Student: The target is UPF0145 protein SAMEA3545396_00653: MLLLNIDYIPDKKIEALGLVKGSVVQAKSFGKDFMSGMKNLVGGEVEAYTDLLIQARQIATKRMVDDAQGLGADAVLNIRYTSSSIMQGAAEVTVYGTAVRIVG

The starting minibinder is: SPITYDDLERLARVLLRNGAGSTEPYIRQLLDAVRARDLDAIADIADRGIEFMKEHPKADTSVFDLNDALGFAIQFVRQERQ

Folding the sequences together gives this model.
Amino acid sequence: MLLLNIDYIPDKKIEALGLVKGSVVQAKSFGKDFMSGMKNLVGGEVEAYTDLLIQARQIATKRMVDDAQGLGADAVLNIRYTSSSIMQGAAEVTVYGTAVRIVG
Amino acid sequence: SPITYDDLERLARVLLRNGAGSTEPYIRQLLDAVRARDLDAIADIADRGIEFMKEHPKADTSVFDLNDALGFAIQFVRQERQ
């Protein structure tokens, strides 16, 4: 899946398939509190999970790509990221773009 | 500032809207318990969610969504029981 923040692919003709998006909640302060509150999880599995701190943008991007793949897209263009507060300590990170097919 | 029932409701609704995957039953049960203002149910869902994560730690990306929800739920339960 080709991912671009511009609205064209150099030297290619494209067909627009529609808007695609992926969203994720980013908890700004709960990594530390999560480890403290999740004592019932055996340290190794919880540690490996939290040590693999996947940026919210990476998760949101994967969800957008999955959406685009469901449409049969070759690329997502005009990609933008936005963030909105849900509550103190948590934001919704959204990535969106135009799914396209390369037709020539 | 302290976490409210409205905060947890909003969080759960956002997570369901974003596609909760394998964790959807836990997020939906949390939403129901929050709407009912049932603190004991919230704590019970947190415990059962922990057991799910122990059994399925890498099921899909929704485990990250459950992790966030459980963190806030646990913090809220602790806040309200003090």

Tutor: Every structure and binding outcome here is a prediction, not a measurement.

Student: The first candidate changes binder arginine 10 and isoleucine 50 to valine. Arg10 touches target Ile86 and hydrogen-bonds to its backbone; Ile50 meets target Met38. How does that look for binding?

Tutor: Unremarkable, with predicted binding about unchanged, so the start remains our baseline. Val10 only grazes Ile86, and Val50 shifts to target Leu41. Neither original contact seems essential.

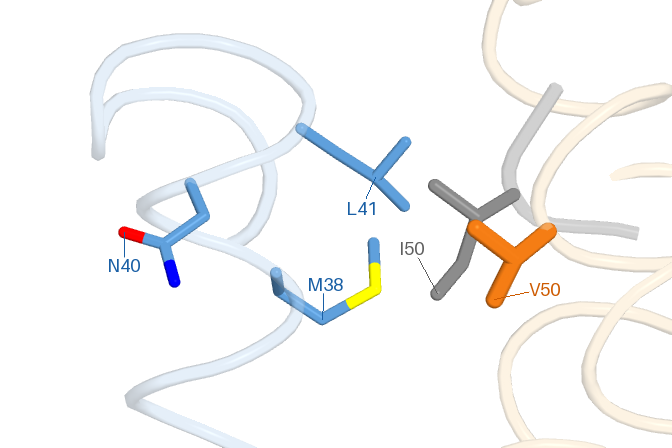
Isoleucine 50 to valine, with the old side chain gray, the new one orange, and target Met38, Asn40 and Leu41 blue. Only one of the repeated predictions is pictured each time, with dashes for its possible hydrogen bonds; the discussion ignores those that don't recur across predictions.

Student: Binder Pro57 has no stable partner, while Asp65 salt-bridges target Arg63. Tighter or looser after proline 57 to phenylalanine and aspartate 65 to glutamate?

Tutor: Neither, really, in the model. Phe57 meets target Glu45 and Tyr49. Glu65 keeps the bridge, reaches target Val24 and hydrogen-bonds to Val25's backbone. The added contacts bring no clear benefit.

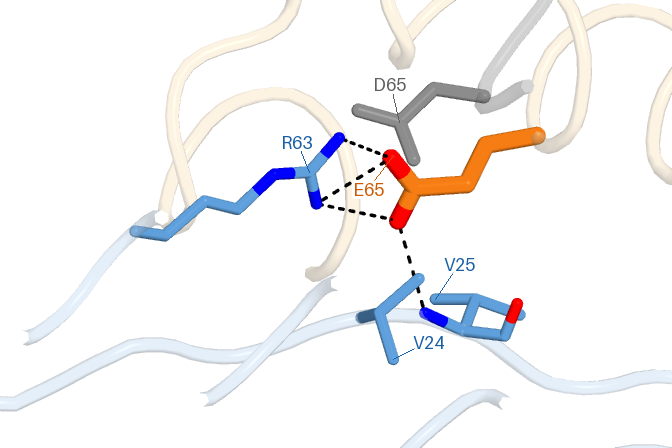
Aspartate 65 to glutamate, beside target Val24, Val25 and Arg63.

Student: Binder Asn18 touches target Ser23 and hydrogen-bonds to Glu92; Phe64 rests against target Ile54 and Ile59. Should asparagine 18 to lysine with phenylalanine 64 to tyrosine enter affinity maturation?

Tutor: No; the pair seems to undermine predicted binding. No reliable binding arrangement emerges, so contacts cannot assign blame.

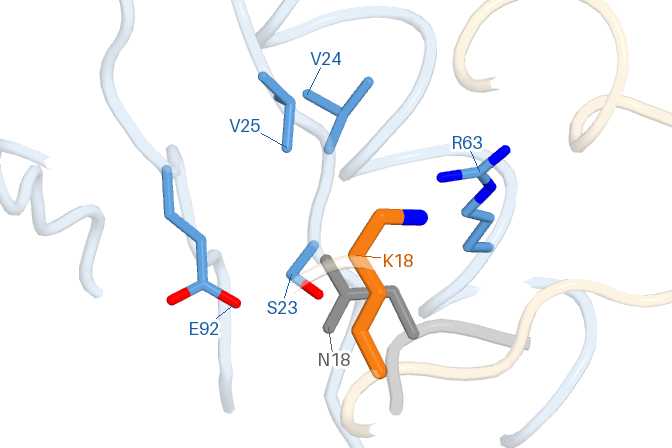
Asparagine 18 to lysine, near target Ser23 and Glu92.

Student: How do arginine 10 and isoleucine 50 to phenylalanine look, at those contacts with target Ile86 and Met38?

Tutor: Very poor; predicted binding deteriorates sharply. The binder's placement is uncertain, but since valines are tolerated, bulky rings may crowd one or both sites.

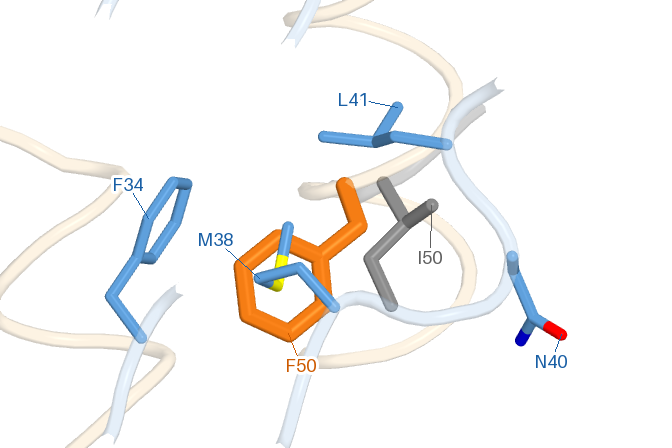
Isoleucine 50 to phenylalanine, overlaid on the baseline pose near target Phe34, Met38 and Leu41.

Student: Binder Lys54, in helix 3, makes no lasting target contact. Tighter or looser after lysine 54 to isoleucine?

Tutor: Looser, by prediction. There is no dependable model of this complex to explain why.

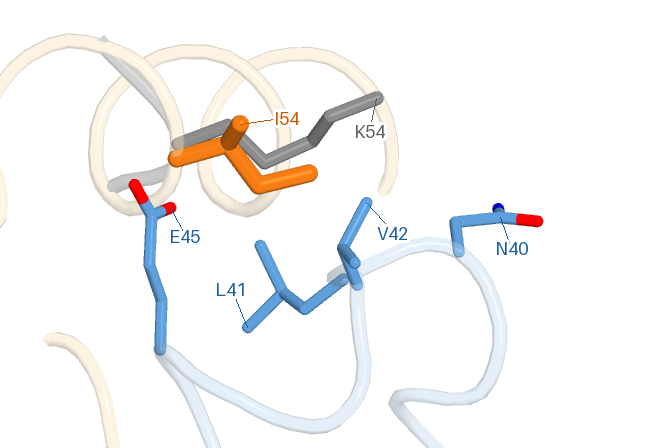
Lysine 54 to isoleucine, overlaid on the baseline pose near target Leu41 and Glu45.

Student: Should lysine 54 to glutamate go forward together with arginine 10 to leucine, replacing the side chain bonded to target Ile86?

Tutor: Optional; computed binding seems unaffected, and the baseline stays. Leu10 still touches Ile86, perhaps supplying enough nonpolar contact, while Glu54 finds no regular partner.

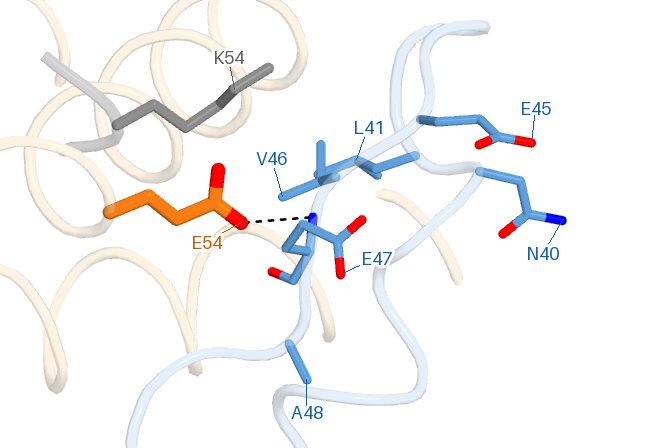
Lysine 54 to glutamate, near target Leu41, Glu45 and Glu47.

Student: Binder Ser62, in helix 4, just brushes target Arg63. How does serine 62 to phenylalanine look?

Tutor: Unremarkable; modelled binding holds level. The ring lies against Arg63, possibly too exposed to add much.

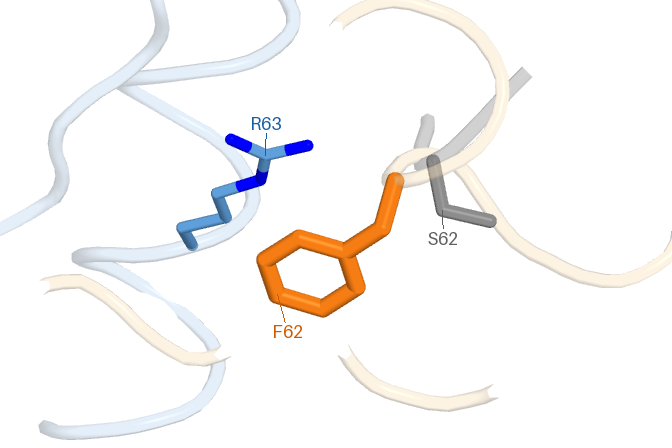
Serine 62 to phenylalanine, beside target Arg63.

Student: Binder loop residue Asp60 lacks a steady partner, and Phe64 meets target Ile54 and Ile59. Tighter or looser after aspartate 60 to glutamate and phenylalanine 64 to isoleucine?

Tutor: Neither, the prediction says. Glu60 stays unengaged, and Ile64 contacts target Leu52 and Ile59, suggesting another hydrophobic side chain can serve this patch.

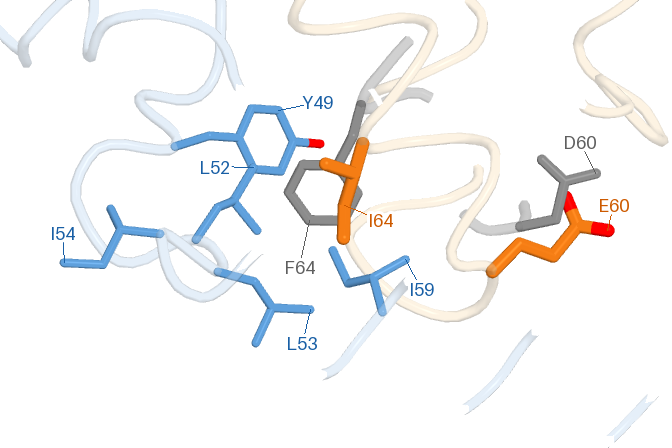
Phenylalanine 64 to isoleucine and aspartate 60 to glutamate, with target Leu52, Ile54 and Ile59.

Student: Neither Lys54 nor Pro57 consistently reaches the target. Do lysine 54 to glycine and proline 57 to aspartate belong in affinity maturation?

Tutor: Optional; expected binding is similar, and neither replacement engages the target. With glycine and glutamate tolerated at 54, isoleucine's penalty probably isn't about losing lysine's charge.

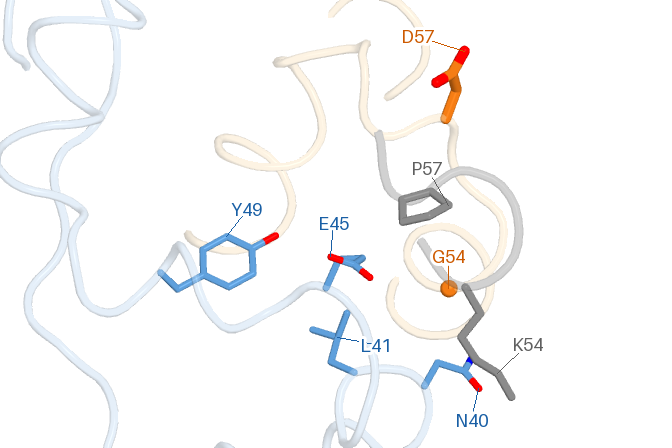
Lysine 54 to glycine and proline 57 to aspartate, near target Leu41, Glu45 and Tyr49.

Student: Binder Leu15 touches target Val25, and Asp65 pairs with target Arg63. How do leucine 15 to isoleucine and aspartate 65 to glutamate look?

Tutor: Promising: predicted binding improves, making this the baseline. Ile15 retains Val25, while Glu65 keeps its bridge and again adds target Val24 and Val25. Binder Asp68 gains a hydrogen bond to target Ala27's backbone. A closer fit along these strands may help, though neither mutation is tested alone.

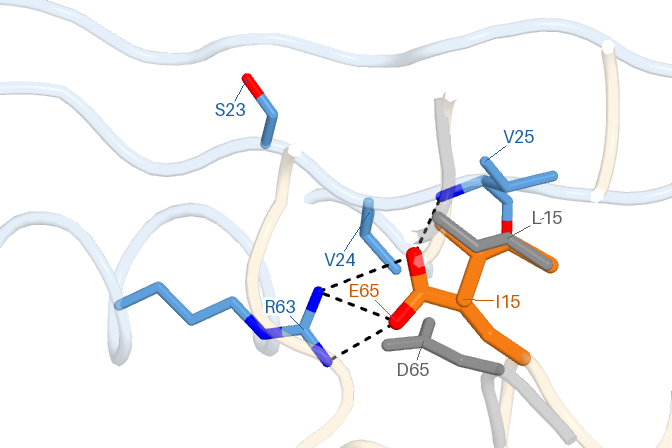
Aspartate 65 to glutamate and leucine 15 to isoleucine, with target Val24, Val25 and Arg63.

Student: Binder Thr61 now touches target Ile59 and hydrogen-bonds to Arg63; Phe64 meets target Val24, Gln26, Leu53 and Ile59. Tighter or looser after threonine 61 and phenylalanine 64 to aspartate?

Tutor: Looser, as modelled. Asp61 salt-bridges target Lys62 and Arg63, and Asp64 hydrogen-bonds to target Ile54's backbone. Those gains probably cannot repay replacing a ring with a charge on a greasy patch.

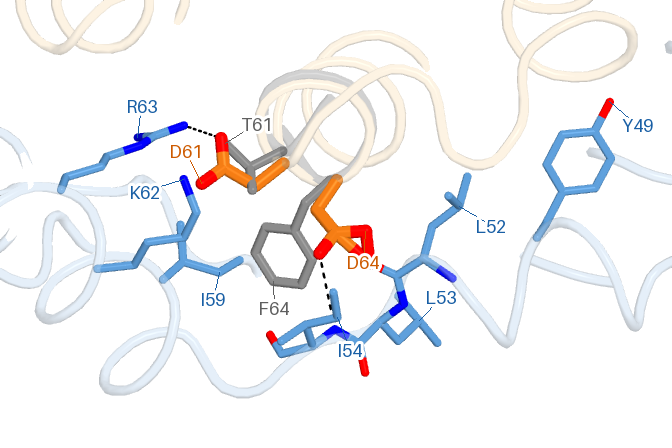
Phenylalanine 64 and threonine 61 to aspartate, with target Ile54, Ile59, Lys62 and Arg63.

Student: Binder Asp68 lies against target Ala27, bonding to its backbone. Should aspartate 68 to valine go forward?

Tutor: Yes; it seems to boost predicted binding and joins the baseline. Val68 contacts target Gln26, and binder Asn67 reaches target Met38. Burying aspartate's charge may cost more than its hydrogen bond returns.

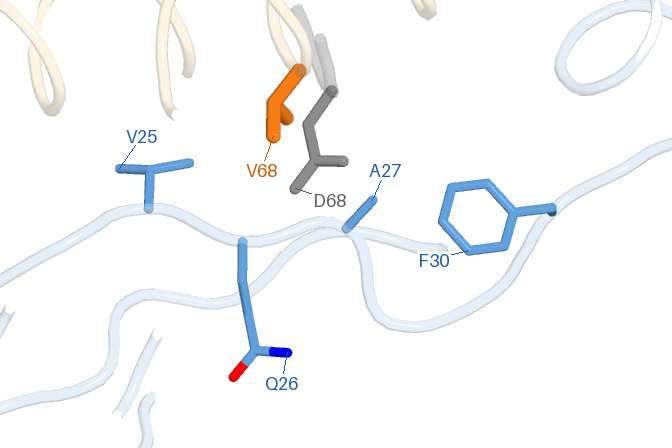
Aspartate 68 to valine, beside target Val25, Gln26 and Ala27.

Student: Binder Glu65 contacts target Val24, Val25 and Arg63; Phe72 touches target Ala27, Met87, Gly89 and Ala90. How do glutamate 65 to aspartate and phenylalanine 72 to methionine look?

Tutor: Unremarkable, with little computed change. Asp65 loses Val24 but keeps the backbone bond and salt bridge. Met72 meets target Phe34 and Met87, plausibly preserving enough hydrophobic contact.

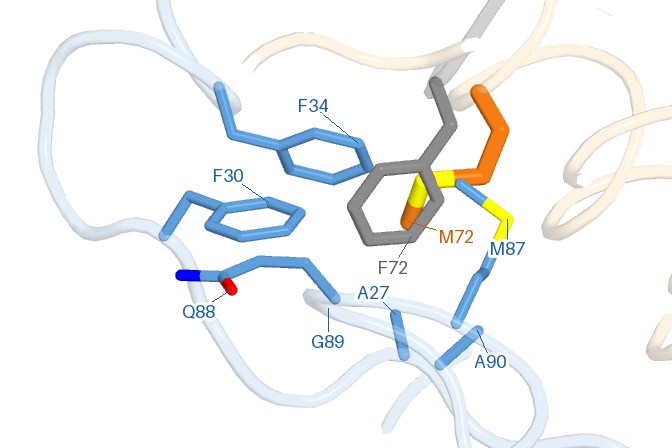
Phenylalanine 72 to methionine, among target Ala27, Phe34, Met87 and Ala90.

Student: Binder Arg10 still bonds to target Ile86, and Asn18 meets target Ser23 and Glu92. Tighter or looser after arginine 10 to valine and asparagine 18 to histidine?

Tutor: Neither is predicted. His18 keeps the Glu92 hydrogen bond and adds target Val24, while Val10 scarcely reaches Ile86. Both positions appear to have some latitude.

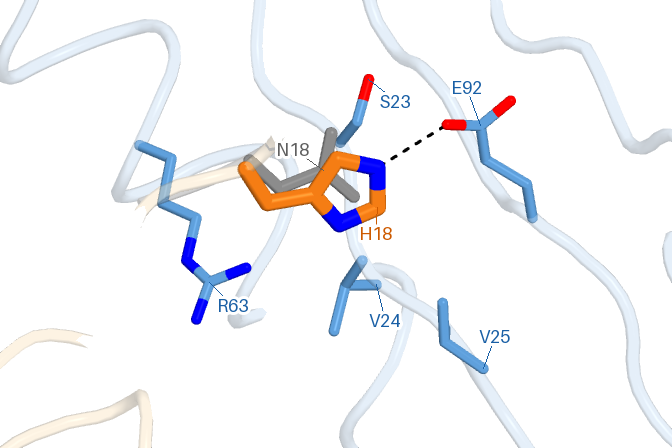
Asparagine 18 to histidine, beside target Ser23, Val24 and Glu92.

Student: Binder Thr61 contacts target Ile59 and Arg63; Arg78 skims target Asp33. Should threonine 61 to serine and arginine 78 to glutamate enter affinity maturation?

Tutor: Optional; modelled binding seems unaffected, so the baseline stands. Ser61 keeps the Arg63 hydrogen bond, suggesting a hydroxyl suffices, and Glu78 has no stable partner.

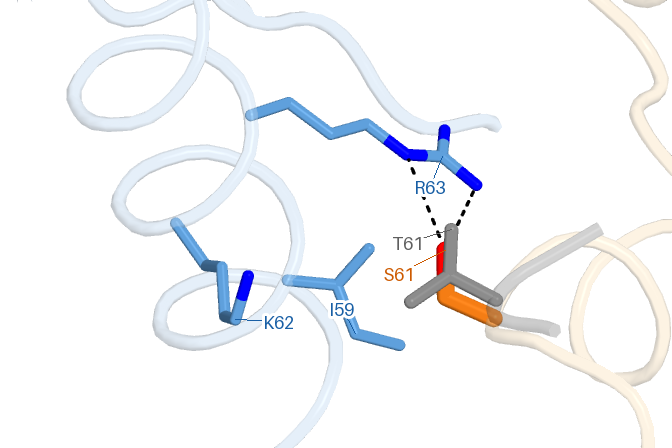
Threonine 61 to serine, near target Ile59, Lys62 and Arg63.

Student: Binder Glu65 spans target Val24, Val25 and Arg63, while Asn67 touches target Met38. How do glutamate 65 to aspartate and asparagine 67 to arginine look?

Tutor: Promising: computed binding improves, and this candidate becomes the baseline. Asp65 keeps both polar interactions, while Arg67 stretches across target Met38 and Leu52. Its longer reach may explain the gain, though no candidate isolates it.

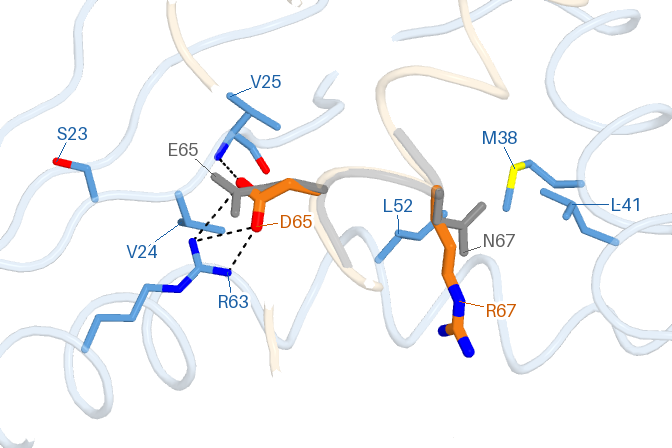
Glutamate 65 to aspartate and asparagine 67 to arginine, with target Val25, Met38, Leu52 and Arg63.

Student: Binder Ile3 rests on target Met87, and Arg10 on target Ile86. Tighter or looser after isoleucine 3 to lysine and arginine 10 to proline?

Tutor: Looser, in the prediction. Lys3 leaves Met87, Pro10 touches Ile86 without hydrogen bonding, and binder Ser1 loses its bond to target Gln88. Since valine and leucine are tolerated at 10, proline may distort helix 1, though lysine could also contribute.

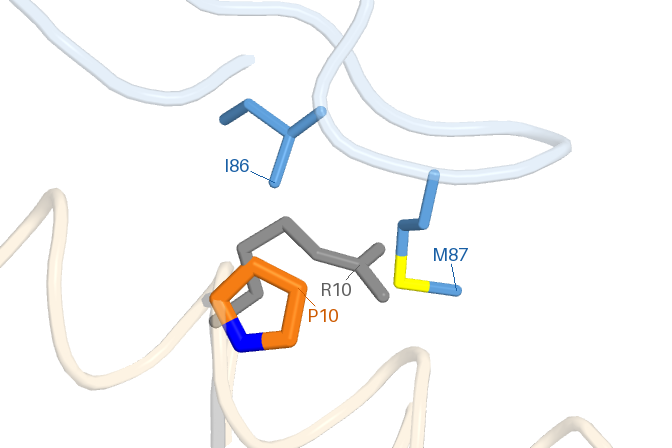
Arginine 10 to proline, beside target Ile86 and Met87.

Student: Binder Met53 contacts target Leu41, and Ser62 grazes target Arg63. Should methionine 53 to phenylalanine and serine 62 to glutamate go forward?

Tutor: No; they seem to undermine modelled binding. Both keep similar contacts, but binder Thr61 and Gln75 lose hydrogen bonds to target Arg63 and Gly31, respectively. Perhaps the binder is nudged out of position.

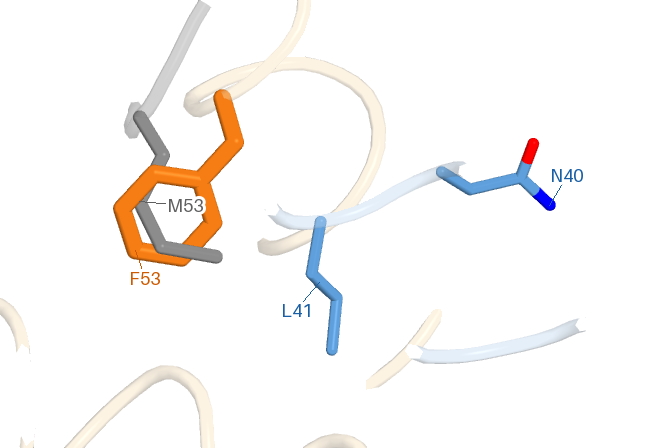
Methionine 53 to phenylalanine, beside target Asn40 and Leu41.

Student: Binder Phe64 now nestles among target Val24, Leu52, Gln55, Ala56 and Ile59. How does phenylalanine 64 to arginine look?

Tutor: Poor; predicted binding deteriorates. Arg64 hydrogen-bonds to the backbones of target Val25 and Leu52 but loses Gln55 and Ile59. This largely nonpolar patch apparently disfavors either charge.

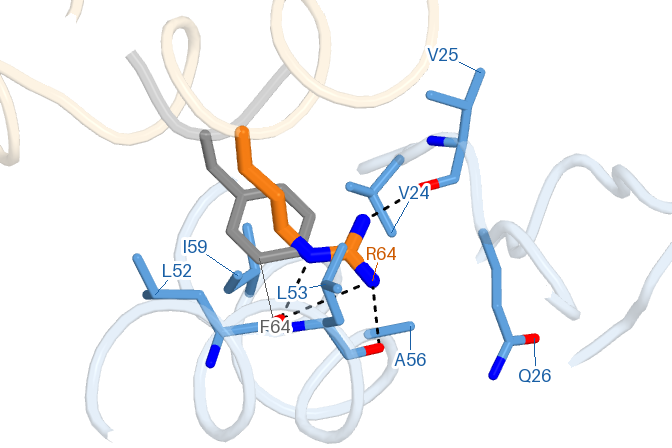
Phenylalanine 64 to arginine, among target Val24, Val25, Leu52 and Ile59.

Student: Which candidate is best overall?

Tutor: The one carrying leucine 15 to isoleucine, asparagine 67 to arginine and aspartate 68 to valine, with position 65 back at aspartate. Its predicted binding is far better than the start's: SPITYDDLERLARVILRNGAGSTEPYIRQLLDAVRARDLDAIADIADRGIEFMKEHPKADTSVFDLRVALGFAIQFVRQERQ

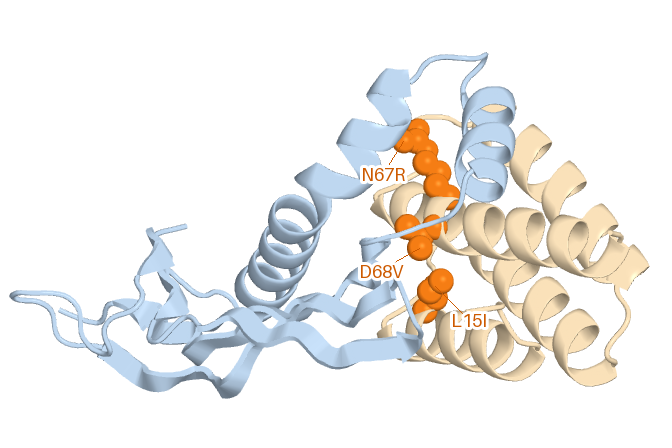
The final complex, with the target pale blue, the binder pale orange and side chains differing from the start as orange spheres.

Student: What does this target want from a binder?

Tutor: The predictions favor hydrophobic contact from helices 1 and 4. Binder Leu11, Val14 and Ile15 cover target Val25 and Ile86. Position 64 suits phenylalanine or isoleucine against target Leu52 and Ile59, position 68 prefers valine to aspartate near target Ala27, and position 72 accepts phenylalanine or methionine against target Met87. A long side chain at 67 may help reach target Met38 and Leu52.

Around that core, favored candidates keep polar partners: a hydroxyl at 61 and either acid at 65 for target Arg63, and Arg17 plus a hydrogen-bond donor at 18 for target Glu92.

The predictions discourage charge at 64 and isoleucine at 54. From paired mutations only, they also caution against proline in helix 1 and phenylalanine at 10, 50 or 53. Extra hydrogen bonds and salt bridges appear to be a poor trade for well-fitted nonpolar contact.